# Tuning a minibinder against an RNA methyltransferase

The starting design is an 84-residue helical minibinder that lays its first two helices against ribosomal RNA small subunit methyltransferase E from Flavobacteriales.

Target: MELFYNKHIDSQTKEFILEKEENNHIIKVLRKKQGDIIEFTNGNNISFKTKIITIAKKSSTFKIISRKKINPPPHLHIGISILKSPSRFEVFLEKAVEIGVSEITPIICERTYKKTINSKRLNKILISALKQSFKYNLPKLNNPIDFKNFIKLKNEKNKLIATCEEYNKSHLSNEYNIKMKNLILIGPEGDFSKKELDESKNSGFKFVSLGDTRLRAETAGIMACAIFSFIK

Starting binder: GDEERRRRRRRRAIRLIFIFLELLKILSLEEALSAFRQFLDVMEKFNSKEDFEAYLDILEKNIKRLKNPKFQDIIEKYRRRLRR

The predicted pose of the binder on its target:
């Protein structure tokens, strides 16, 4: 059974028309027929059981026959440096969806080389991972933002920053709080600068470690998600 | 109740194990070994001894896909910790 995505349906929707890529995939590639049952999510914690009512040349009509609200997962927001390698950043995004994440913000740190992302492509990767992993909550991918501006804006109650630098710090698994909104910052290769770490501390961030050895940024981001999943 | 909650936690843990095994395939050996130890430390901390031993069994059955005996050595280290 496959899961499909339609951001435009909600708890009030009775029927919807599907066109273009998602319709072509269901009807032409997967060869689904009138009367077939298809599961959709809107990425906002609702599962929709639908029935194909009509198949027209350019579109198909689906009737929602039942829906199930999915409890929102505990909140995890990852601020992570844009990686020089787009493919490594995409691996992080894919795995973060599969494990569970609520919000992702690409940050531009002093040691960040690449300062742009292809948001359209990356959102397609998030949606694909959501469907493949049967997740019902699509993570929000924010626009890239400078580190300084990001740490001043954030209102999560539990703000954490991962570093390999010599500070008095606890392991991440001891600092997460599933009853609060959690934000964890993951730096570029080479870690955050000392100036950035000091500025984050002044903005209420707690220093954490992920272990005794340094991990690449994408791996650290994935481990941050994995640790959060175990604490739940 | 408690039984259903335990089943959900177990299913989630097993799913995470397979996601993590896929991650280990794309890491350098040094990074993969470090990540594996860190993953097992967290798994040990947040699960009963019985559940953790079951997860080690699953890992052991699947770790040969990584084609390096050091992963098995790490699993054995954690099994010895369970016996204490």
């Amino acid at each position: 059974m496959e899961l499909f995505y339609n951001k435009h349906i909600d708890s009030q929707t009775k029927e919807f028309i599907l066109e273009k890529e998602e319709n072509n995939h269901i009807i032409k590639v997967l060869r689904k027929k009138q009367g077939d049952i298809i599961e959709f999510t809107n990425g906002n914690n609702i599962s929709f059981k639908t029935k194909i009512i009509t198949i027209a040349k350019k579109s198909s009509t689906f009737k929602i026959i039942s829906r199930k609200k999915i409890n929102p997962p505990p909140h995890l927001h990852i601020g992570i440096s844009i990686l020089k390698s787009p493919s490594r950043f995409e691996v992080f995004l894919e795995k973060a969806v599969e494990i569970g994440v609520s919000e992702i913000t690409p940050i531009i740190c002093e040691r960040t080389y690449k300062k742009t992302i292809n948001s359209k492509r990356l959102n397609k990767i998030l949606i694909s991972a959501l469907k493949q992993s049967f997740k019902y909550n699509l993570p929000k991918l924010n626009n890239p933002i400078d580190f300084k501006n990001f740490i001043k804006l954030k209102n999560e109650k539990n703000k954490l920053i991962a570093t390999c630098e010599e500070y008095n710090k606890s392991h991440l698994s001891n600092e997460y709080n599933i009853k609060m909104k959690n934000l964890i910052l993951i730096g570029p290769e080479g870690d955050f600068s000392k100036k950035e770490l000091d500025e984050s501390k002044n903005s209420g961030f707690k220093f954490v470690s992920l272990g005794d050895t340094r991990l690449r940024a994408e791996t650290a981001g994935i481990m941050a998600c994995a640790i959060f999943s175990f604490i739940k | 109740g408690d039984e259903e909650r335990r089943r959900r936690r177990r299913r989630r843990a097993i799913r995470l194990i397979f996601i993590f095994l896929e991650l280990l395939k794309i890491l350098s050996l040094e990074e993969a070994l470090s990540a594996f130890r860190q993953f097992l430390d967290v798994m040990e901390k947040f699960n009963s001894k019985e559940d953790f031993e079951a997860y080690l069994d699953i890992l052991e059955k699947n770790i040969k896909r990584l084609k390096n005996p050091k992963f098995q050595d790490i699993i054995e280290k954690y099994r010895r910790r369970l016996r204490r």

The middle of the interface is greasy. On helix 1, binder L16, I19, F20 and L23 cover a patch that includes target I99, I222, M223 and A226. On helix 2, binder F39, V42, M43 and F46 gather around target F230. Polar contacts flank this core: binder E31 pairs with target R216, and binder K45 hydrogen-bonds to target S173 and N174.

All structures and outcomes here are computed predictions, and none has been confirmed by experiment.

## Round 1: L23->M, E31->R, M43->E

Binder L23 rests on target I222, E31 holds target R216 and T219, and M43 leans on target F230. With these mutations, the binder is predicted to grip the target far worse than the starting design.

No reliable pose emerges, so there are no new contacts to read. Plausibly, an arginine facing target R216 is repelled, while glutamate makes a poor neighbor for an aromatic ring.

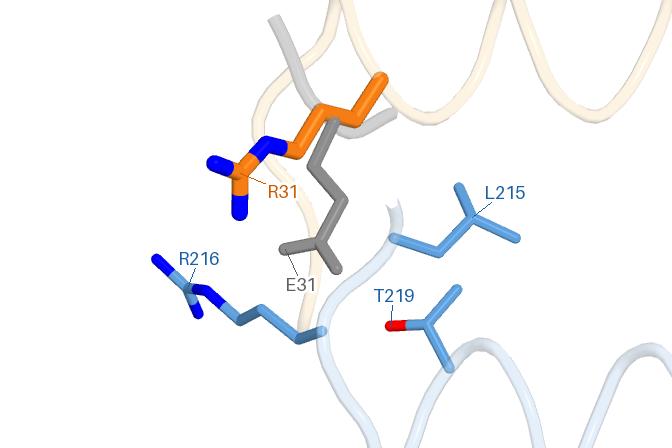
E31->R beside target L215, R216 and T219, with the old side chain gray, the new one orange and target residues blue. Here and below, any dashes link polar atoms that lie close in one sampled model; the description keeps to bonds found in a majority of the models.

## Round 2: Q38->I

Binder Q38 only grazes target L210, G211, T213, L215 and M223. If I had to sum up the prediction for Q38->I in a word, it'd be better.

I38 settles against target L210, G211 and M223. A branched hydrocarbon probably suits this largely nonpolar spot more than an amide does. The mutation comes alone, so it earns the credit, and it joins the running best.

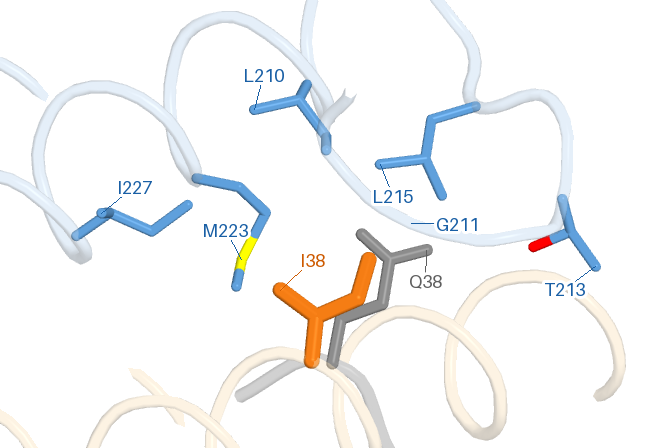
Q38->I among target L210, G211, T213, L215, M223 and I227.

## Round 3: E22->D, E31->F, F39->W

Binder E22 brushes target K95, E31 hydrogen-bonds to target T219 and the R216 backbone, and F39 spans target M223 and F230. With these mutations, predicted binding comes out much weaker than for the running best.

The binder cannot be placed with confidence. Phenylalanine lacks glutamate's hydrogen-bonding atoms, and tryptophan may crowd the core, so either could be responsible.

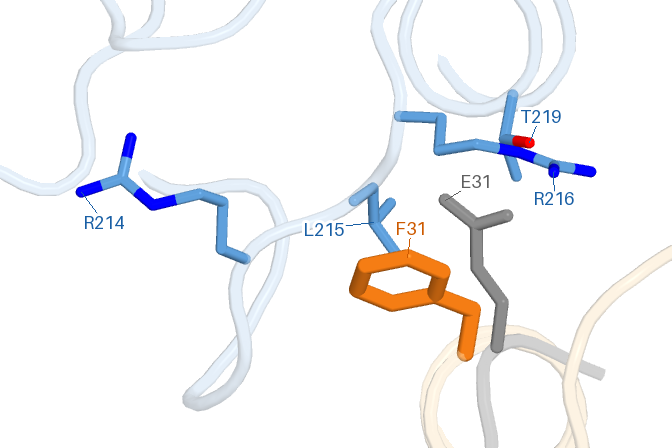
E31->F beside target R214, L215, R216 and T219.

## Round 4: R9->A, L23->N, M43->L

Binder R9 skims target F230 and K232, while L23 contacts target I222 and M43 contacts target F230. Computed binding strength for this variant seems far lower than for the running best.

A9 makes no lasting contact, L43 stays on target F230, and N23 trades target I222 for K95. Withdrawing a hydrophobic partner from I222 is a likely cost, though it is not isolated here.

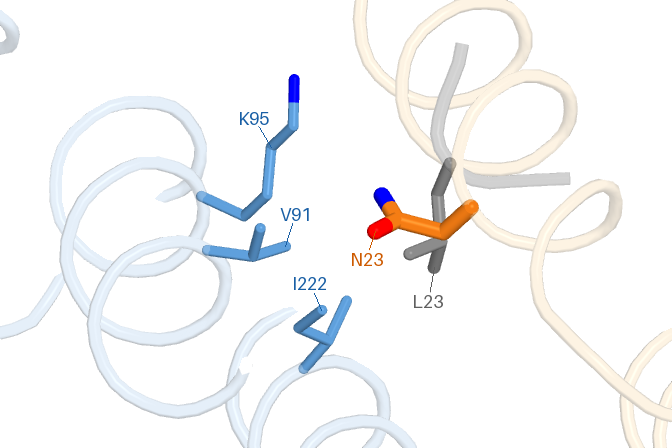
L23->N near target V91, K95 and I222.

## Round 5: F20->L, E22->F, V42->A, F46->L

Binder F20 sits on target M223 and E22 lies near target K95. V42 covers target I227 and F230, and F46 covers target S173, F230 and I231. When all four change, predicted binding suffers.

F22 gains packing against target K95, and L46 keeps its predecessor's partners. However, L20 hardly reaches target M223 and A42 loses target F230, suggesting that the smaller side chains leave the core underfilled.

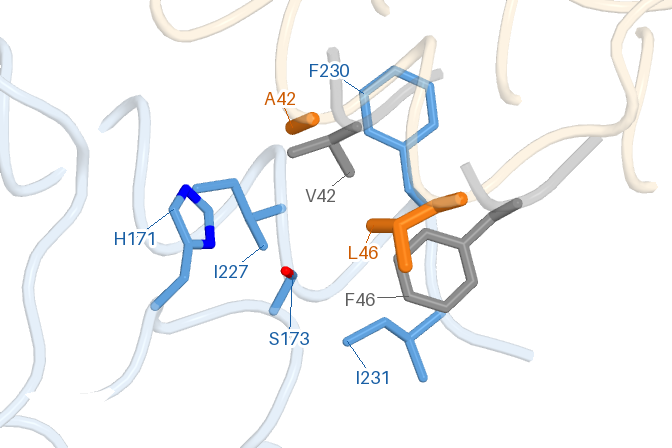
F46->L and V42->A with target H171, S173, I227, F230 and I231.

## Round 6: E31->R, K45->H, F46->Y

Binder E31 engages target L215, R216 and T219, K45 bonds to target S173 and N174, and F46 lies against target S173, F230 and I231. Bearing these substitutions, the binder is expected to bind much less strongly.

The pose is too uncertain to interpret. E31->R is shared with round 1, which makes charge reversal the leading suspect without clearing the other two mutations.

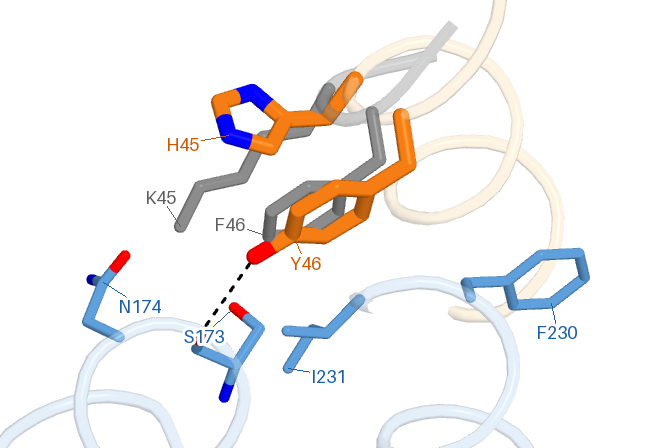
F46->Y and K45->H with target S173, N174, F230 and I231.

## Round 7: I19->H, E31->D, S34->A

Binder I19 nestles against target E98 and I99, E31 bonds to target R216 and T219, and S34 bonds to target T213. With this trio, the modelled grip is far worse.

D31 preserves both hydrogen bonds, and H19 even adds one to target E98, but A34 gives up the bond to target T213. Binder L16 also slips off target I99 and A226. Perhaps a polar ring at position 19 unsettles helix 1.

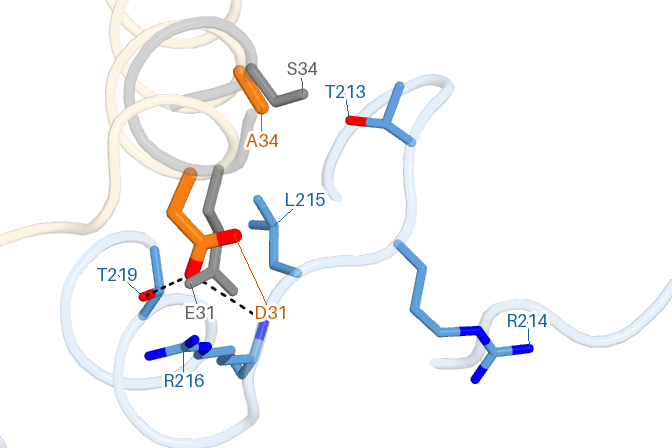
E31->D and S34->A beside target T213, R214, L215, R216 and T219.

## Round 8: F20->L, E22->D, F39->K, M43->A

Between them, binder F20, F39 and M43 cover target M223 and F230, while E22 just reaches target K95. In a word, the prediction is worse, and by a wide margin.

No dependable pose is found. Shrinking two hydrophobic side chains and putting a charge between them probably strips away too much of the core.

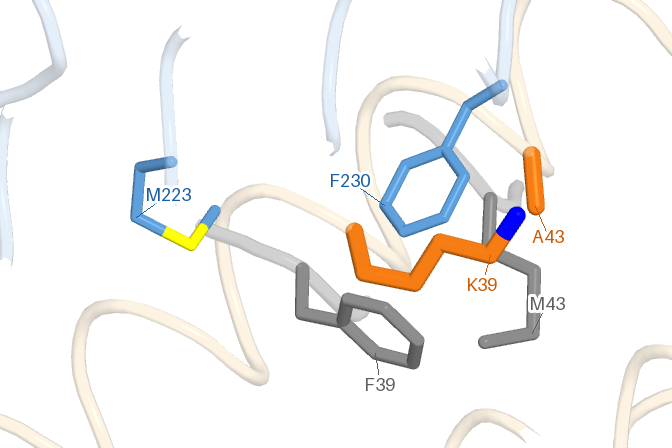
F39->K and M43->A with target M223 and F230.

## Round 9: R12->K, I26->M, A35->V, F39->L

Binder R12 bonds to the backbone of target K232, and I26 touches target V91. A35 grazes target M223, and F39 covers both that residue and target F230. With these mutations, computed binding comes out about equal to the running best, which stays in place.

K12 moves to target S229, M26 keeps target V91, and V35 and L39 both meet target M223, although L39 misses F230. The gains and losses may simply cancel.

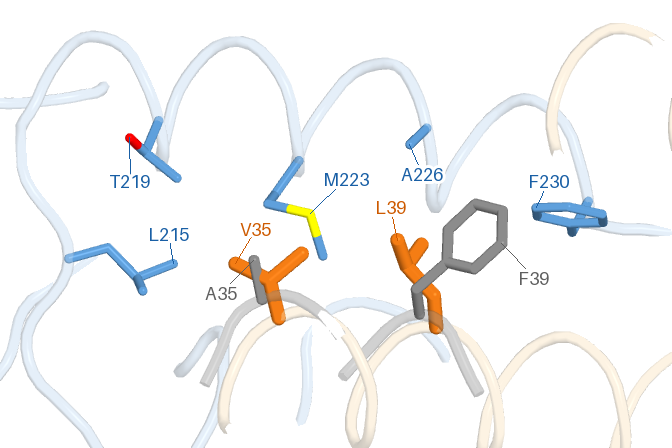
F39->L and A35->V among target L215, T219, M223, A226 and F230.

## Round 10: R9->Y, L16->V, N47->A

Binder R9 makes glancing contact with target F230 and K232, L16 presses on target I99, A226 and F230, and N47 skims F230. Predicted binding strength seems higher than for the running best, so all three mutations carry forward.

Y9 lies against target F230 and K232 and hydrogen-bonds to the F230 backbone. V16 keeps only F230, which binder A13 now also reaches, and A47 brushes target K232. The tyrosine looks like the main gain, but the smaller valine may also help the helix settle.

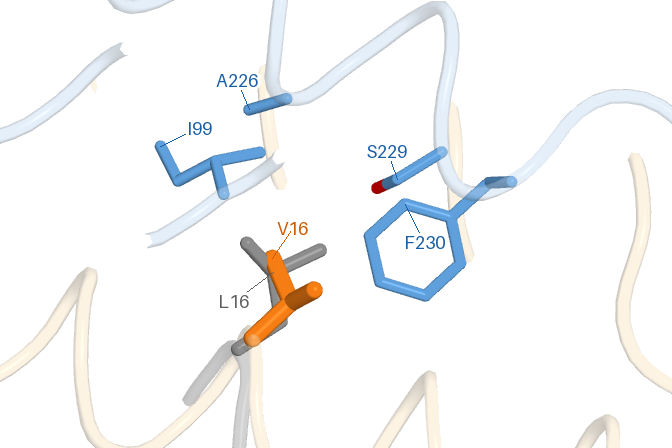
L16->V beside target I99, A226, S229 and F230.

## Round 11: I19->L

Binder I19 contacts target E98 and I99, and leucine offers the same atoms with a different branch point. On the matter of I19->L, predicted binding suffers badly.

L19 keeps target I99 but loses E98, and farther along the helix binder Y9 loses its packing against target F230 and K232. Isoleucine's shape may help seat all of helix 1, which would also fit the histidine result in round 7.

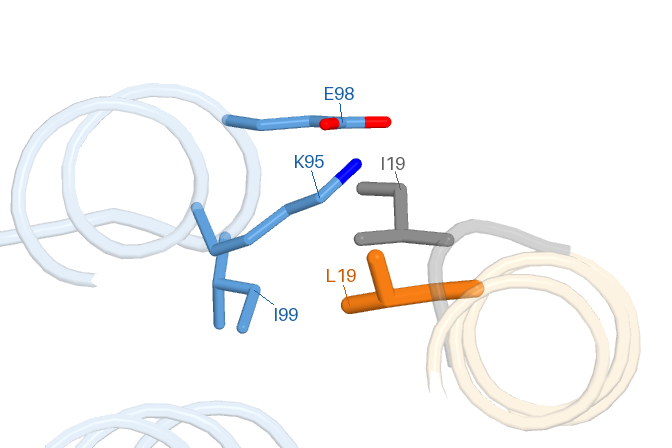
I19->L beside target K95, E98 and I99.

## Round 12: Y9->W, F20->M, F39->M, K45->T

Binder Y9 holds target F230 and K232, F20 meets target M223, F39 spans target M223, A226 and F230, and K45 bonds to target S173 and N174. Bearing these substitutions, the binder is predicted to bind far less strongly.

Without a trustworthy pose, the cause stays open. Tryptophan may not fit where tyrosine does, and threonine may be too short to replace lysine's hydrogen bonds.

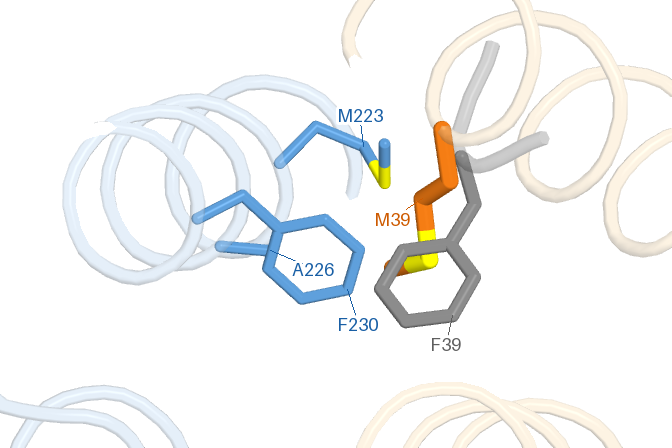
F39->M with target M223, A226 and F230.

## Round 13: R15->E, L23->Y, F39->L, F46->H

Binder R15 sits close to another positive charge, target K135, and L23 touches target I222. F39 covers target M223, A226 and F230, while F46 rests on target S173, F230 and I231. With these mutations, the binder is predicted to grip better, and it becomes the running best.

E15 turns the charge conflict into a salt bridge. Y23 spreads across target V91, K95, T219 and I222, hydrogen-bonding to T219. L39 adds target I227, and H46 bonds to the side chain and backbone of target S173. Each change makes chemical sense, but their shares of the gain cannot be separated.

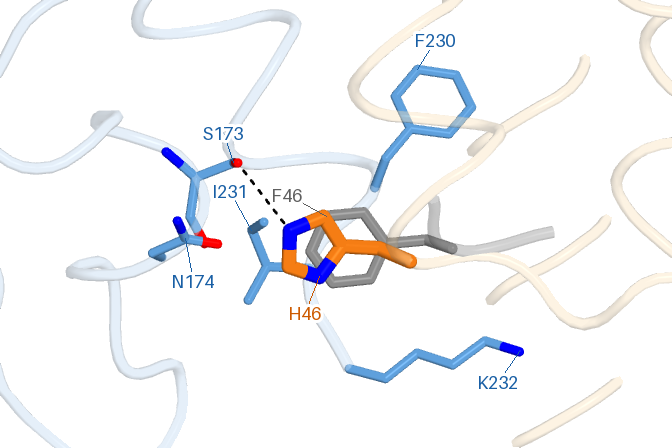
F46->H among target S173, N174, F230, I231 and K232.

## Round 14: Y23->F, L27->H, M43->R, S48->L

Binder Y23 bonds to target T219, and M43 rests on target F230. In the binder's loops, L27 grazes target R216 and T219, and S48 grazes target K232. Summed up briefly, the prediction is much worse.

The pose shifts. H27 bonds to target R216 and T219, and R43 to the backbone of target F230, but F23 lacks the bonding hydroxyl and binder E15 loses its salt bridge. The new bonds apparently cannot repay the disruption.

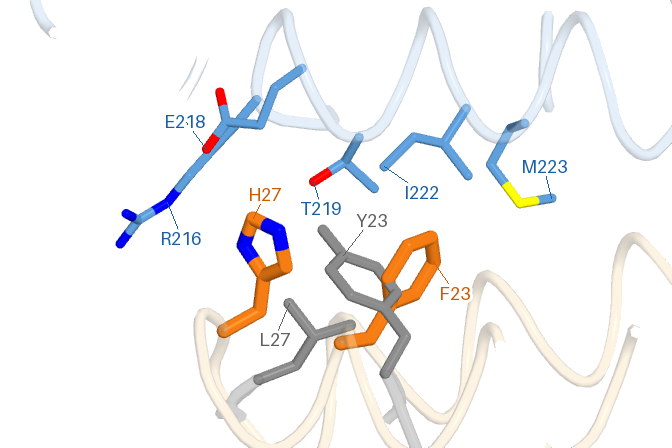
Y23->F and L27->H with target R216, E218, T219, I222 and M223, the old binder overlaid on the new pose.

## Round 15: R8->Y, Y9->L, Y23->H, H46->Y

Binder R8 lightly touches target N71, Y9 holds target F230 and K232, Y23 spans target V91, K95, T219 and I222, and H46 bonds to target S173. With these mutations, modelled binding comes out weaker than for the running best.

Neither Y8 nor L9 keeps a stable contact. H23 retains the bond to target T219 but loses V91 and K95, and Y46 bonds to target S173 only at its backbone. Several modest losses probably add up.

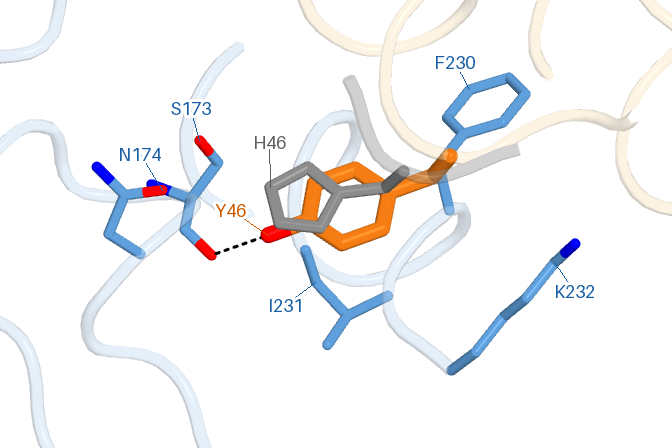
H46->Y among target S173, N174, F230, I231 and K232.

## Round 16: F20->M

Binder F20 lies against target M223. Predicted binding strength for the F20->M variant seems level with the running best, so F20 stays.

M20 reaches target I222 and A226 instead. Binder L39 loses much of its packing, while V42 picks up target F230. The core seems able to rearrange around another long hydrophobic side chain, which hints that this mutation was not the main problem in round 12.

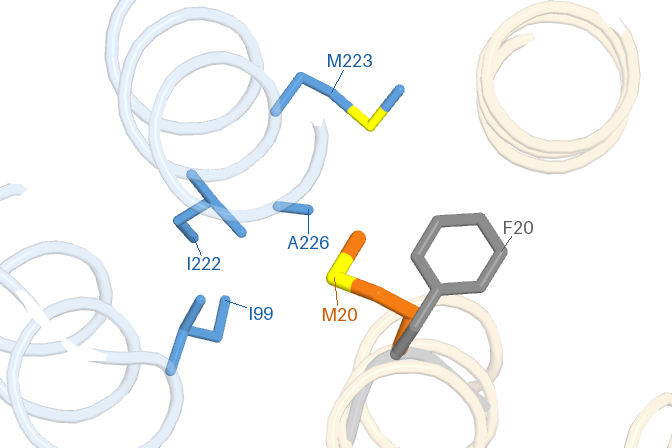
F20->M among target I99, I222, M223 and A226.

## Round 17: I26->M

In the running best, binder I26 only just reaches target V91. As for I26->M, computed binding is essentially unaffected, and the mutation is not kept.

M26 packs more fully against target V91, while binder L39 loses target M223. As in round 9, this edge position appears to accept either side chain.

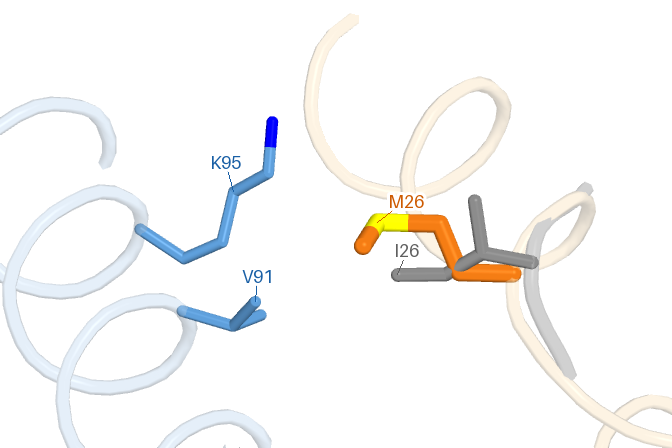
I26->M beside target V91 and K95.

## Round 18: F20->M, L59->V, K77->E

Binder F20 contacts target M223, whereas L59 on helix 3 and K77 on helix 4 have no persistent target partner. Bearing these substitutions, the binder is expected to bind with about unchanged strength, and the running best stands.

M20 again moves to target I222 and A226. Binder V59 and E77 remain out of contact, which likely explains why the result echoes round 16.

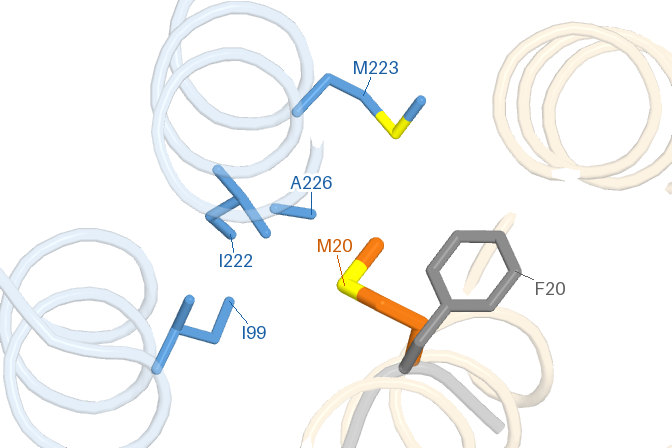
F20->M with target I99, I222, M223 and A226.

## The final design

The overall best is the round 13 design, which carries R9->Y, R15->E, L16->V, L23->Y, Q38->I, F39->L, F46->H and N47->A. It is predicted to bind far better than the start, with a confidently modelled interface.

Final binder: GDEERRRRYRRRAIEVIFIFLEYLKILSLEEALSAFRILLDVMEKHASKEDFEAYLDILEKNIKRLKNPKFQDIIEKYRRRLRR

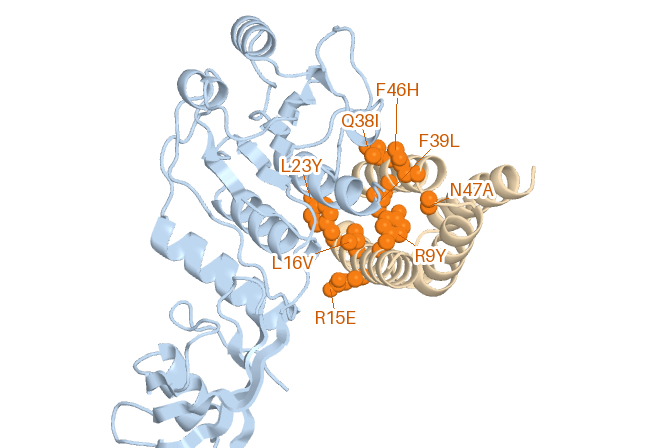
The final complex, with the target pale blue, the binder pale orange and side chains that differ from the start as orange spheres.

## What this target wants

The predictions favor a well-fitted hydrophobic core over target I99, M223, A226, I227 and F230, supplied by binder V16, I19, F20, I38, L39, V42 and M43. Single mutations give the clearest lessons: isoleucine is preferred to glutamine at 38 and strongly preferred to leucine at 19, while positions 20 and 26 tolerate methionine.

Around that core, the favored side chains match a polar partner. Binder Y9 and Y23 combine packing with hydrogen bonds to the target's F230 backbone and T219, respectively. Binder H46 bonds to target S173, and glutamates at 15 and 31 face target K135 and R216. These preferences come from grouped mutations, so they are less certain.

The predictions argue against charges at binder positions 39 and 43, and against trimming several core side chains together. Every variant that replaces binder E31, M43 or K45 fares far worse, though always alongside other mutations, so the cautious choice is to keep all three.